Student: What chemical problem does a binder face on this HTH hxlR-type domain-containing protein from Actinomycetes?

Tutor: The site mixes arginines, which favour acidic or hydrogen-bonding partners, with aromatic, valine and proline side chains that favour nonpolar cover. A binder has to accommodate both. All structures and binding effects here are modelled estimates, untested by experiment.

Student: The target sequence is: MGLVRDVLARVGDKWTVLVITTLGDGPLRFTALHERIAGVSQRMLSQTLRSLTRDGLITRTAYAEVPPRVEYELTPLGRSLSDTVTHVVRWVQAHQIEIVHNREVFDGAGSAAP

The starting nanobody, numbered sequentially along its chain, is: QVKLEESGGGLVQAGGSLRLSCAASERSDSIYFTAWFRQAPGAEREFVAVIDEISGNTYYADSVKGRFTISRDNAKVTVYLQMNNLKREDTAVYFCAVGLADIESYGPGEFDYWGQGTQVTVSS

Computed backbone of the complex, before any changes:
Amino acid sequence: MGLVRDVLARVGDKWTVLVITTLGDGPLRFTALHERIAGVSQRMLSQTLRSLTRDGLITRTAYAEVPPRVEYELTPLGRSLSDTVTHVVRWVQAHQIEIVHNREVFDGAGSAAP
Amino acid sequence: QVKLEESGGGLVQAGGSLRLSCAASERSDSIYFTAWFRQAPGAEREFVAVIDEISGNTYYADSVKGRFTISRDNAKVTVYLQMNNLKREDTAVYFCAVGLADIESYGPGEFDYWGQGTQVTVSS
């Protein structure tokens, strides 16, 4: 039960979701991830990548090249999680208008249609 | 935040050996690469060696290959530079530096935090 809670907390982390989805098309270097994920700091991206590597969701491959080349790639476990996250995202997208409307009703702001 | 402290510098005769240490006393950030740079009087800071803290891979400037070894104590977060067969040209202030992301070059700009340096002097 503790592991389930830890993984669910990880999945709820904004940067975790963005890293996993961004790696969906194949391996990327740190700088490419940093450039593609708007608003993530170097510090936050580093922490996220370390956590994902620790959990076995991504692999960090350090090639024996000069200068060094390091890439990150989803593991099969990471791809499985990415698929699950995608279903959640699609659910939100499919119900976004209804959720926004329900919030407006709750807040007492009842408005004509936009 | 990373706070770095170098030690192990000193005076040594040519052909001798010296071991530098770099200890991280404050580590609130993940360290990806730890490097040694050096700076002789009137010169620019020069790359010496770097270790990938995650993979253990090591990389060296051509001028020190075969003479210097960078390593890490897995029981302590300390990085060492073993310097053998020292030459007069190795005389410099040696700086420890860490990078919080993967590096793609040996430029000083790749590194985020720096120690204050330790003097190495190689005499006749």

How does Phe33→Trp/Leu100→Phe/Asp112→Asn in the binder affect the bound state?

Tutor: It is predicted to be stabilised, and this variant becomes the working design. In CDR1, the larger Trp33 keeps the contact with target Pro68 and adds Val70. In CDR3, Phe100 lies against target Arg43, replacing leucine's backbone hydrogen bond to Ser46, while Asn112 only grazes target Gln42, which aspartate hydrogen-bonded. Broader aromatic packing may help, but no replacement is isolated.

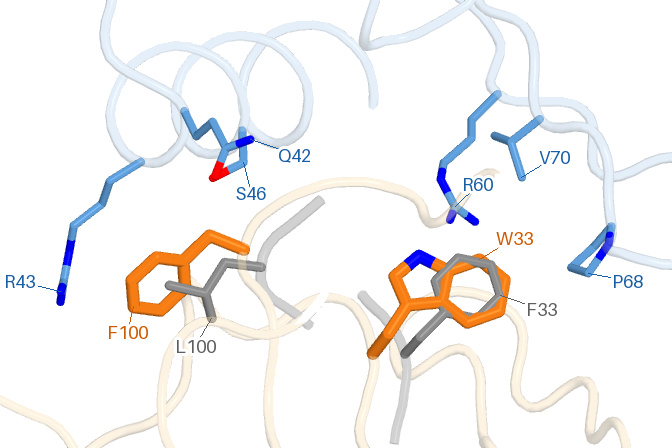
Leu100→Phe and Phe33→Trp, with old side chains gray, new ones orange, and target residues including Arg43, Pro68 and Val70 blue. Throughout, dashed lines are the polar contacts of just the one model drawn; a bond that most other predictions lack is treated as absent in the text.

Student: After Asp102→Trp/Glu104→Met/Asn112→Thr, how does the binder compare with the working design?

Tutor: It is predicted to bind far worse, with no reliable pose. Binder Asp102 in CDR3 normally forms a salt bridge with target Arg60, hydrogen-bonds to Tyr72 and packs against Phe30, Val70 and Tyr72. Binder Glu104 pairs with target Arg29 and hydrogen-bonds to Thr31. Losing both charges is a plausible cause.

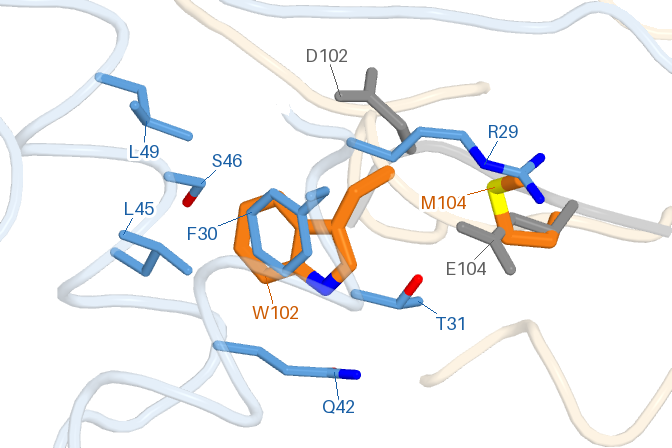
Asp102→Trp and Glu104→Met overlaid on the earlier pose, near target Arg29, Phe30 and Thr31.

Student: What consequence does Glu53→Leu have?

Tutor: Predicted binding becomes stronger, so Leu53 is carried forward. Neither side chain at this CDR2 position steadily touches the target, and binder Tyr106 even loses its contact with target Pro67. The contacts don't explain the gain.

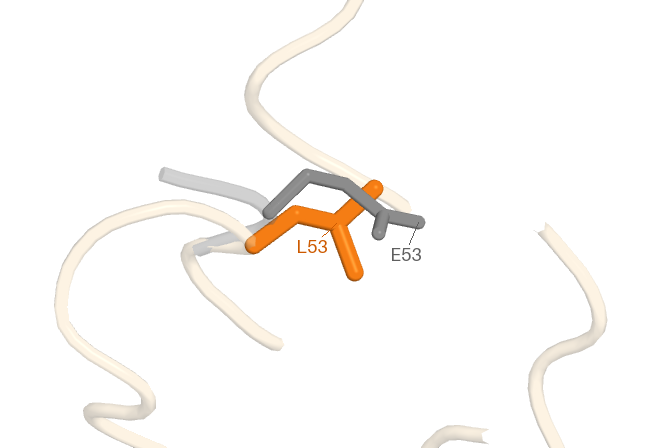
Glu53→Leu, with no target residue close enough to draw.

Student: Would Ser28→Asp/Asn57→Pro/Tyr113→Phe strengthen the grip?

Tutor: No, the predicted grip is much weaker. Asp28 in CDR1 gains a salt bridge to target Arg43, which position 113 skims either way. Pro57 in CDR2 loses light contacts with target Ala62 and Tyr63. Meanwhile, binder Asp102 abandons target Arg60 and Val70 for Arg29 and the Phe30 backbone. That rearrangement may cost more than the new bridges return.

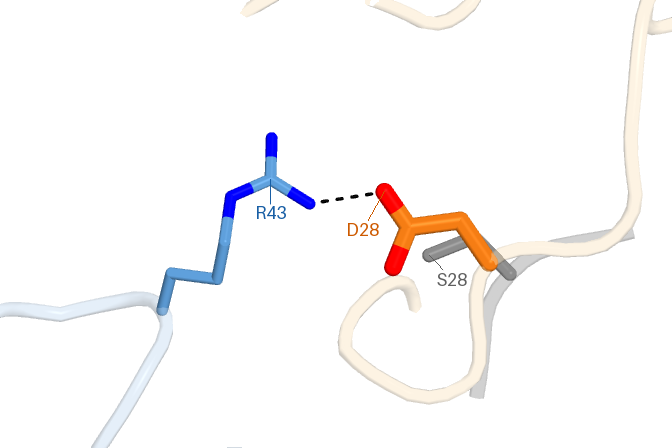
Ser28→Asp beside target Arg43.

Student: What does Gly107→Glu do to the bound state?

Tutor: Its predicted stability is about the same, so glycine stays. This CDR3 position makes no lasting target contact with either residue, leaving the added charge without a partner there.

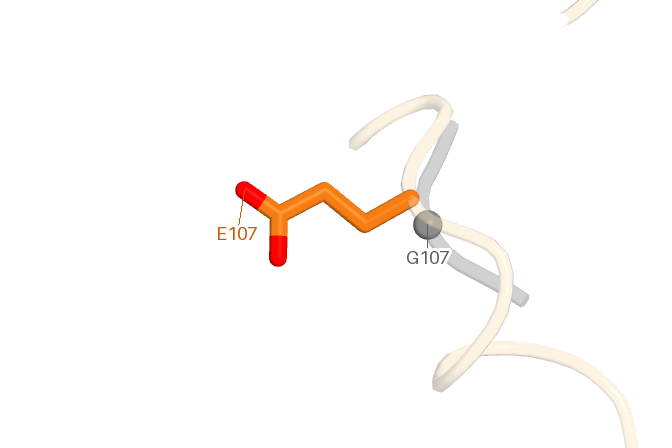
Gly107→Glu, with no target residue within drawing range.

Student: How does Ser55→Gly compare with the working design?

Tutor: It is expected to bind worse. Ser55 in CDR2 brushes target Arg60 and Ala62, and glycine brushes only Arg60. Some packing appears elsewhere, so the contacts explain little, though glycine might make the loop too flexible.

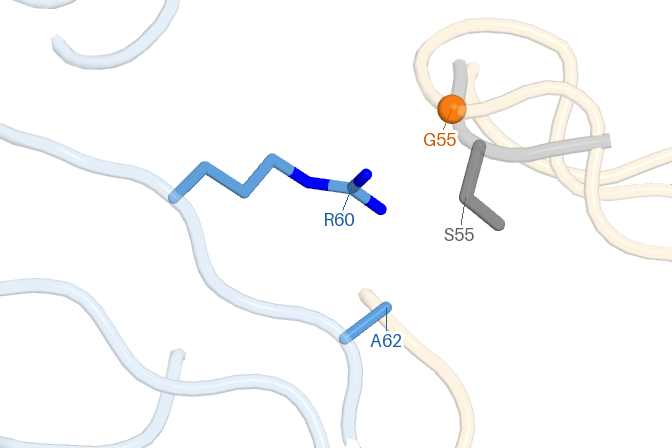
Ser55→Gly near target Arg60 and Ala62.

Student: What follows from Asp52→Ser/Glu104→Leu?

Tutor: Predicted binding becomes far weaker, and no dependable pose emerges. Asp52 in CDR2 supplies another salt bridge to target Arg60, while binder Glu104 engages target Arg29 and Thr31. Neither new side chain can balance an arginine's charge, although their separate costs are unknown.

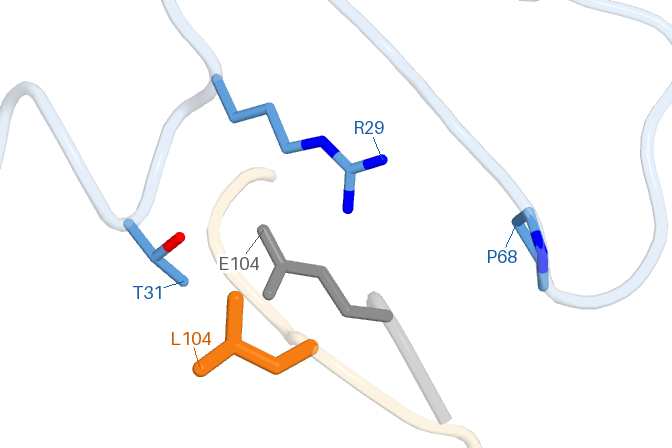
Glu104→Leu overlaid on the earlier pose, near target Arg29 and Thr31.

Student: Would Asp29→Gly tighten the grip?

Tutor: No, modelled binding stays roughly where it was, and aspartate is kept. In CDR1, Asp29 packs against target Arg50, whereas glycine hydrogen-bonds to it through its own backbone. The acidic side chain seems dispensable.

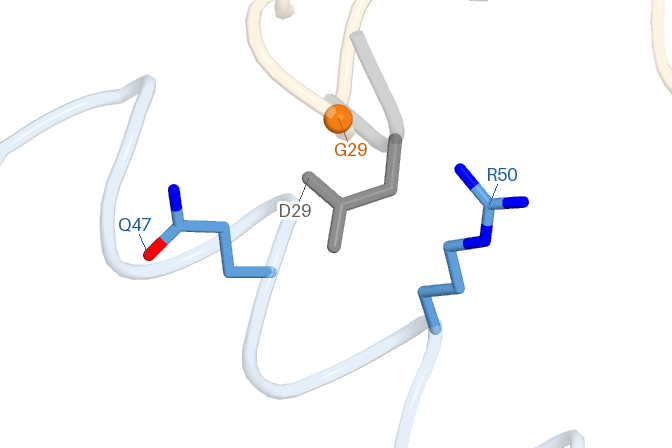
Asp29→Gly beside target Gln47 and Arg50.

Student: How does Tyr59→Ser/Ile103→Arg/Tyr106→Phe affect the bound state?

Tutor: It is predicted to be greatly destabilised, with the pose left uncertain. Binder Tyr59 in CDR2 and Ile103 and Tyr106 in CDR3 all rest on target Pro68, with Tyr106 also covering Val66. Shrinking one and charging another probably spoils this nonpolar cluster.

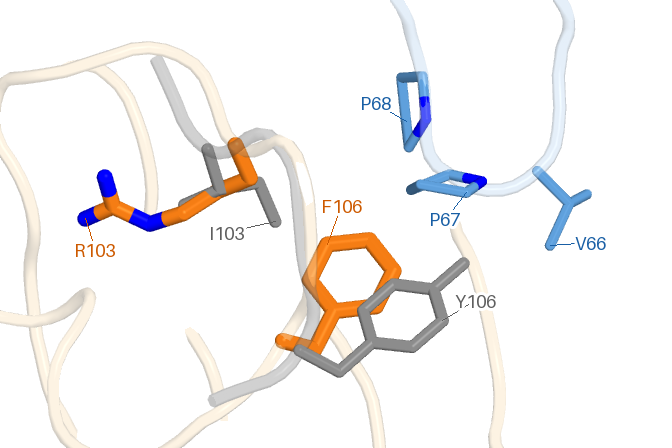
Tyr106→Phe and Ile103→Arg near target Val66, Pro67 and Pro68.

Student: With Ile54→Trp/Asp102→Val/Asn112→His, how does the binder compare?

Tutor: It is expected to bind far worse and has no convincing pose. Binder Ile54 in CDR2 packs against target Arg60, and binder Asn112 hydrogen-bonds to target Gln42 in the current model. Valine at 102 cannot reproduce aspartate's polar bonds to target Arg60 and Tyr72, but the two bulkier replacements could also be responsible.

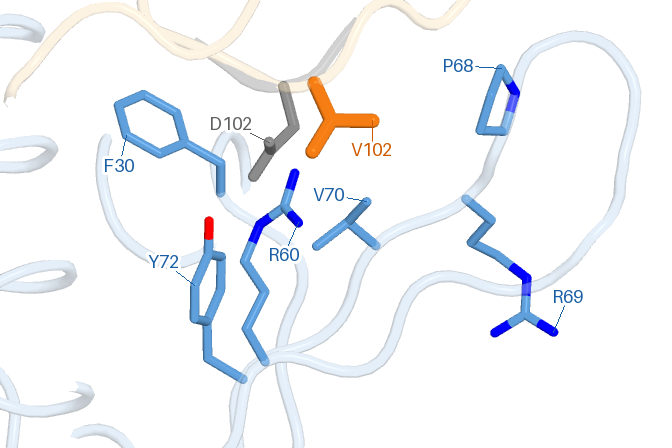
Asp102→Val among target Phe30, Arg60, Val70 and Tyr72.

Student: What is the consequence of Asp52→Trp/Asn112→Ser?

Tutor: Computed binding becomes much weaker, without a trustworthy pose. Tryptophan puts bulk where a carboxylate met target Arg60, and serine may be too short to reach target Gln42. Both variants lacking binder Asp52 fare badly, which suggests that its bridge matters, though each carries another change.

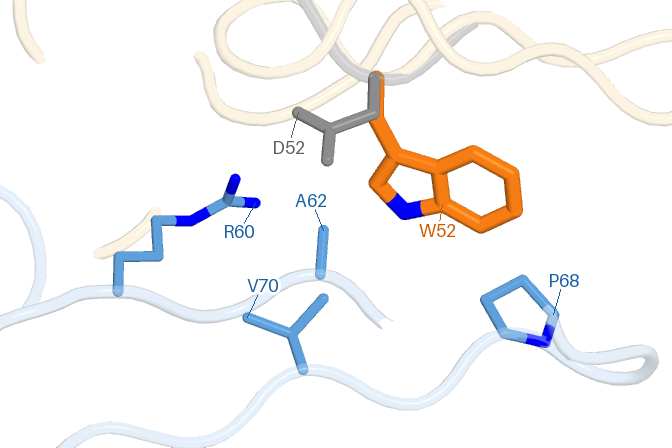
Asp52→Trp overlaid on the earlier pose, near target Arg60, Ala62, Pro68 and Val70.

Student: Would Tyr32→Phe strengthen the hold?

Tutor: No, predicted binding is about level, and tyrosine stays. Tyr32 in CDR1 hydrogen-bonds to the backbone of target Ser46 and Arg50 and packs against Arg50 and Arg60. Phenylalanine simply packs against Ser46 and Arg50, so those hydrogen bonds apparently bring little net benefit.

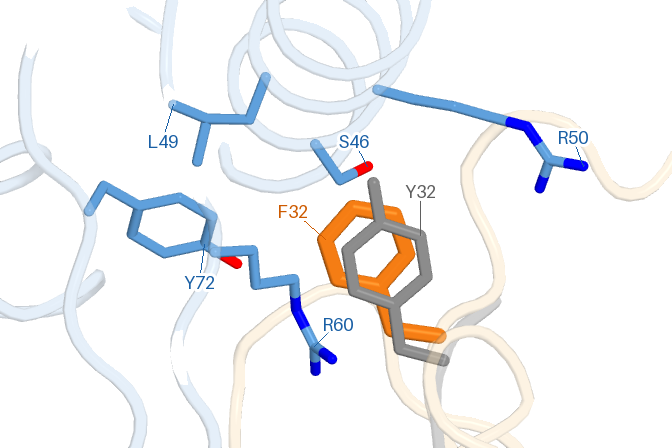
Tyr32→Phe near target Ser46, Arg50 and Arg60.

Student: What impact does Phe100→Tyr have on the bound state?

Tutor: It is essentially unaltered in the model, so phenylalanine remains. Both rings lie against target Gln42 and Arg43, and the added hydroxyl finds no hydrogen bond to the target.

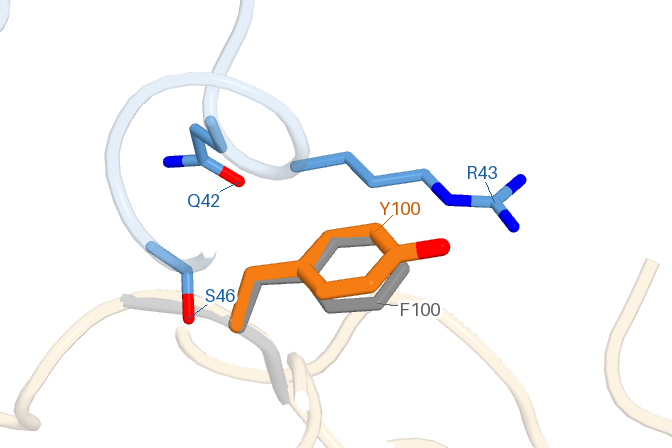
Phe100→Tyr beside target Gln42 and Arg43.

Student: How does Tyr32→Val/Gly107→Glu compare with the working design?

Tutor: It is predicted to bind better, and both replacements are carried forward. Val32 only skims target Ser46 and Arg60, and Glu107 still has no steady contact. Binder Ser30, however, gains packing and a hydrogen bond to the backbone of target Arg43. Since Gly107→Glu alone changes little, valine is the likelier contributor, perhaps by letting CDR1 settle differently.

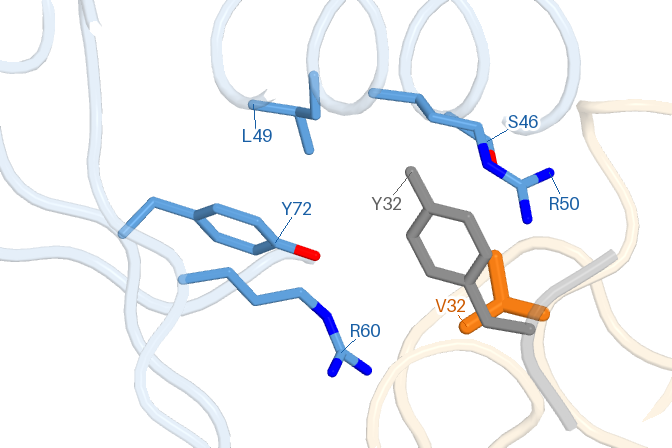
Tyr32→Val near target Ser46, Arg50 and Arg60.

Student: What does Asp29→Ser/Tyr59→Phe/Asp102→Gly do to binding?

Tutor: Predicted binding becomes weaker. Ser29 loses a backbone hydrogen bond to target Arg50, and Phe59 moves from target Pro68 to Ala64. Gly102 merely brushes target Phe30 and Thr31, giving up the bonds to Arg60 and Tyr72. That loss is a likely contributor, although hydrogen bonds to target Gln42 and Gln47 also disappear elsewhere.

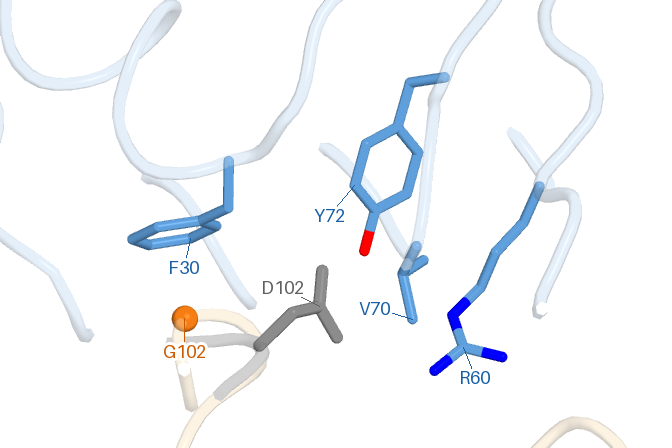
Asp102→Gly among target Phe30, Arg60, Val70 and Tyr72.

Student: Would Ser30→Asp/Tyr106→Leu improve the grip?

Tutor: No, it weakens the modelled grip. Asp30 forms a salt bridge with target Arg43 and keeps the hydrogen bond to Gln47, but loses serine's hydrogen bonds to the Arg43 backbone and Ser46. Leu106 covers target Pro68 but misses Val66. Binder Phe100 also loses its packing, and binder Arg27 approaches the like-charged target Arg43. These costs seem to outweigh the bridge.

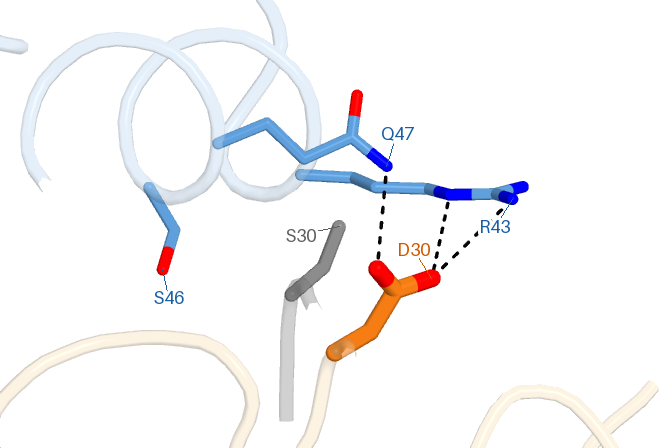
Ser30→Asp beside target Arg43, Ser46 and Gln47.

Student: Which design comes out best overall?

Tutor: The one carrying Tyr32→Val/Phe33→Trp/Glu53→Leu/Leu100→Phe/Gly107→Glu/Asp112→Asn. It is predicted to bind far better than the start, with a confidently modelled interface.

Its sequence is: QVKLEESGGGLVQAGGSLRLSCAASERSDSIVWTAWFRQAPGAEREFVAVIDLISGNTYYADSVKGRFTISRDNAKVTVYLQMNNLKREDTAVYFCAVGFADIESYEPGEFNYWGQGTQVTVSS

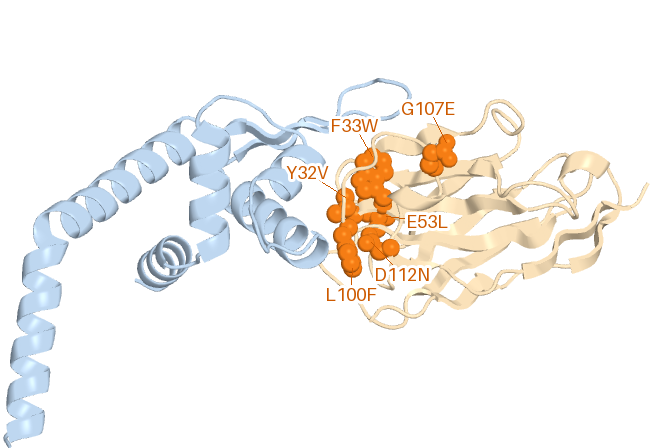
The final complex, with the target pale blue, the binder pale orange and side chains that differ from the start as orange spheres.

Student: So what does this target want from a binder?

Tutor: The predictions favour acidic side chains at binder positions 52 and 102, facing target Arg60, and at 104, facing target Arg29. They favour aromatic or aliphatic cover from binder Trp33, Tyr59, Ile103 and Tyr106 around target Pro68. Along the target's helix, they favour an aromatic ring at binder position 100, a small hydrogen-bonding serine at 30 and, tentatively, valine at 32. Binder Leu53 and Ser55 are also preferred, for unclear reasons.

Avoid removing those acids, or shrinking or charging the nonpolar cluster, though that evidence comes from combined replacements. And don't assume that another salt bridge helps: both variants adding an aspartate beside target Arg43 lose existing contacts and are predicted to bind worse.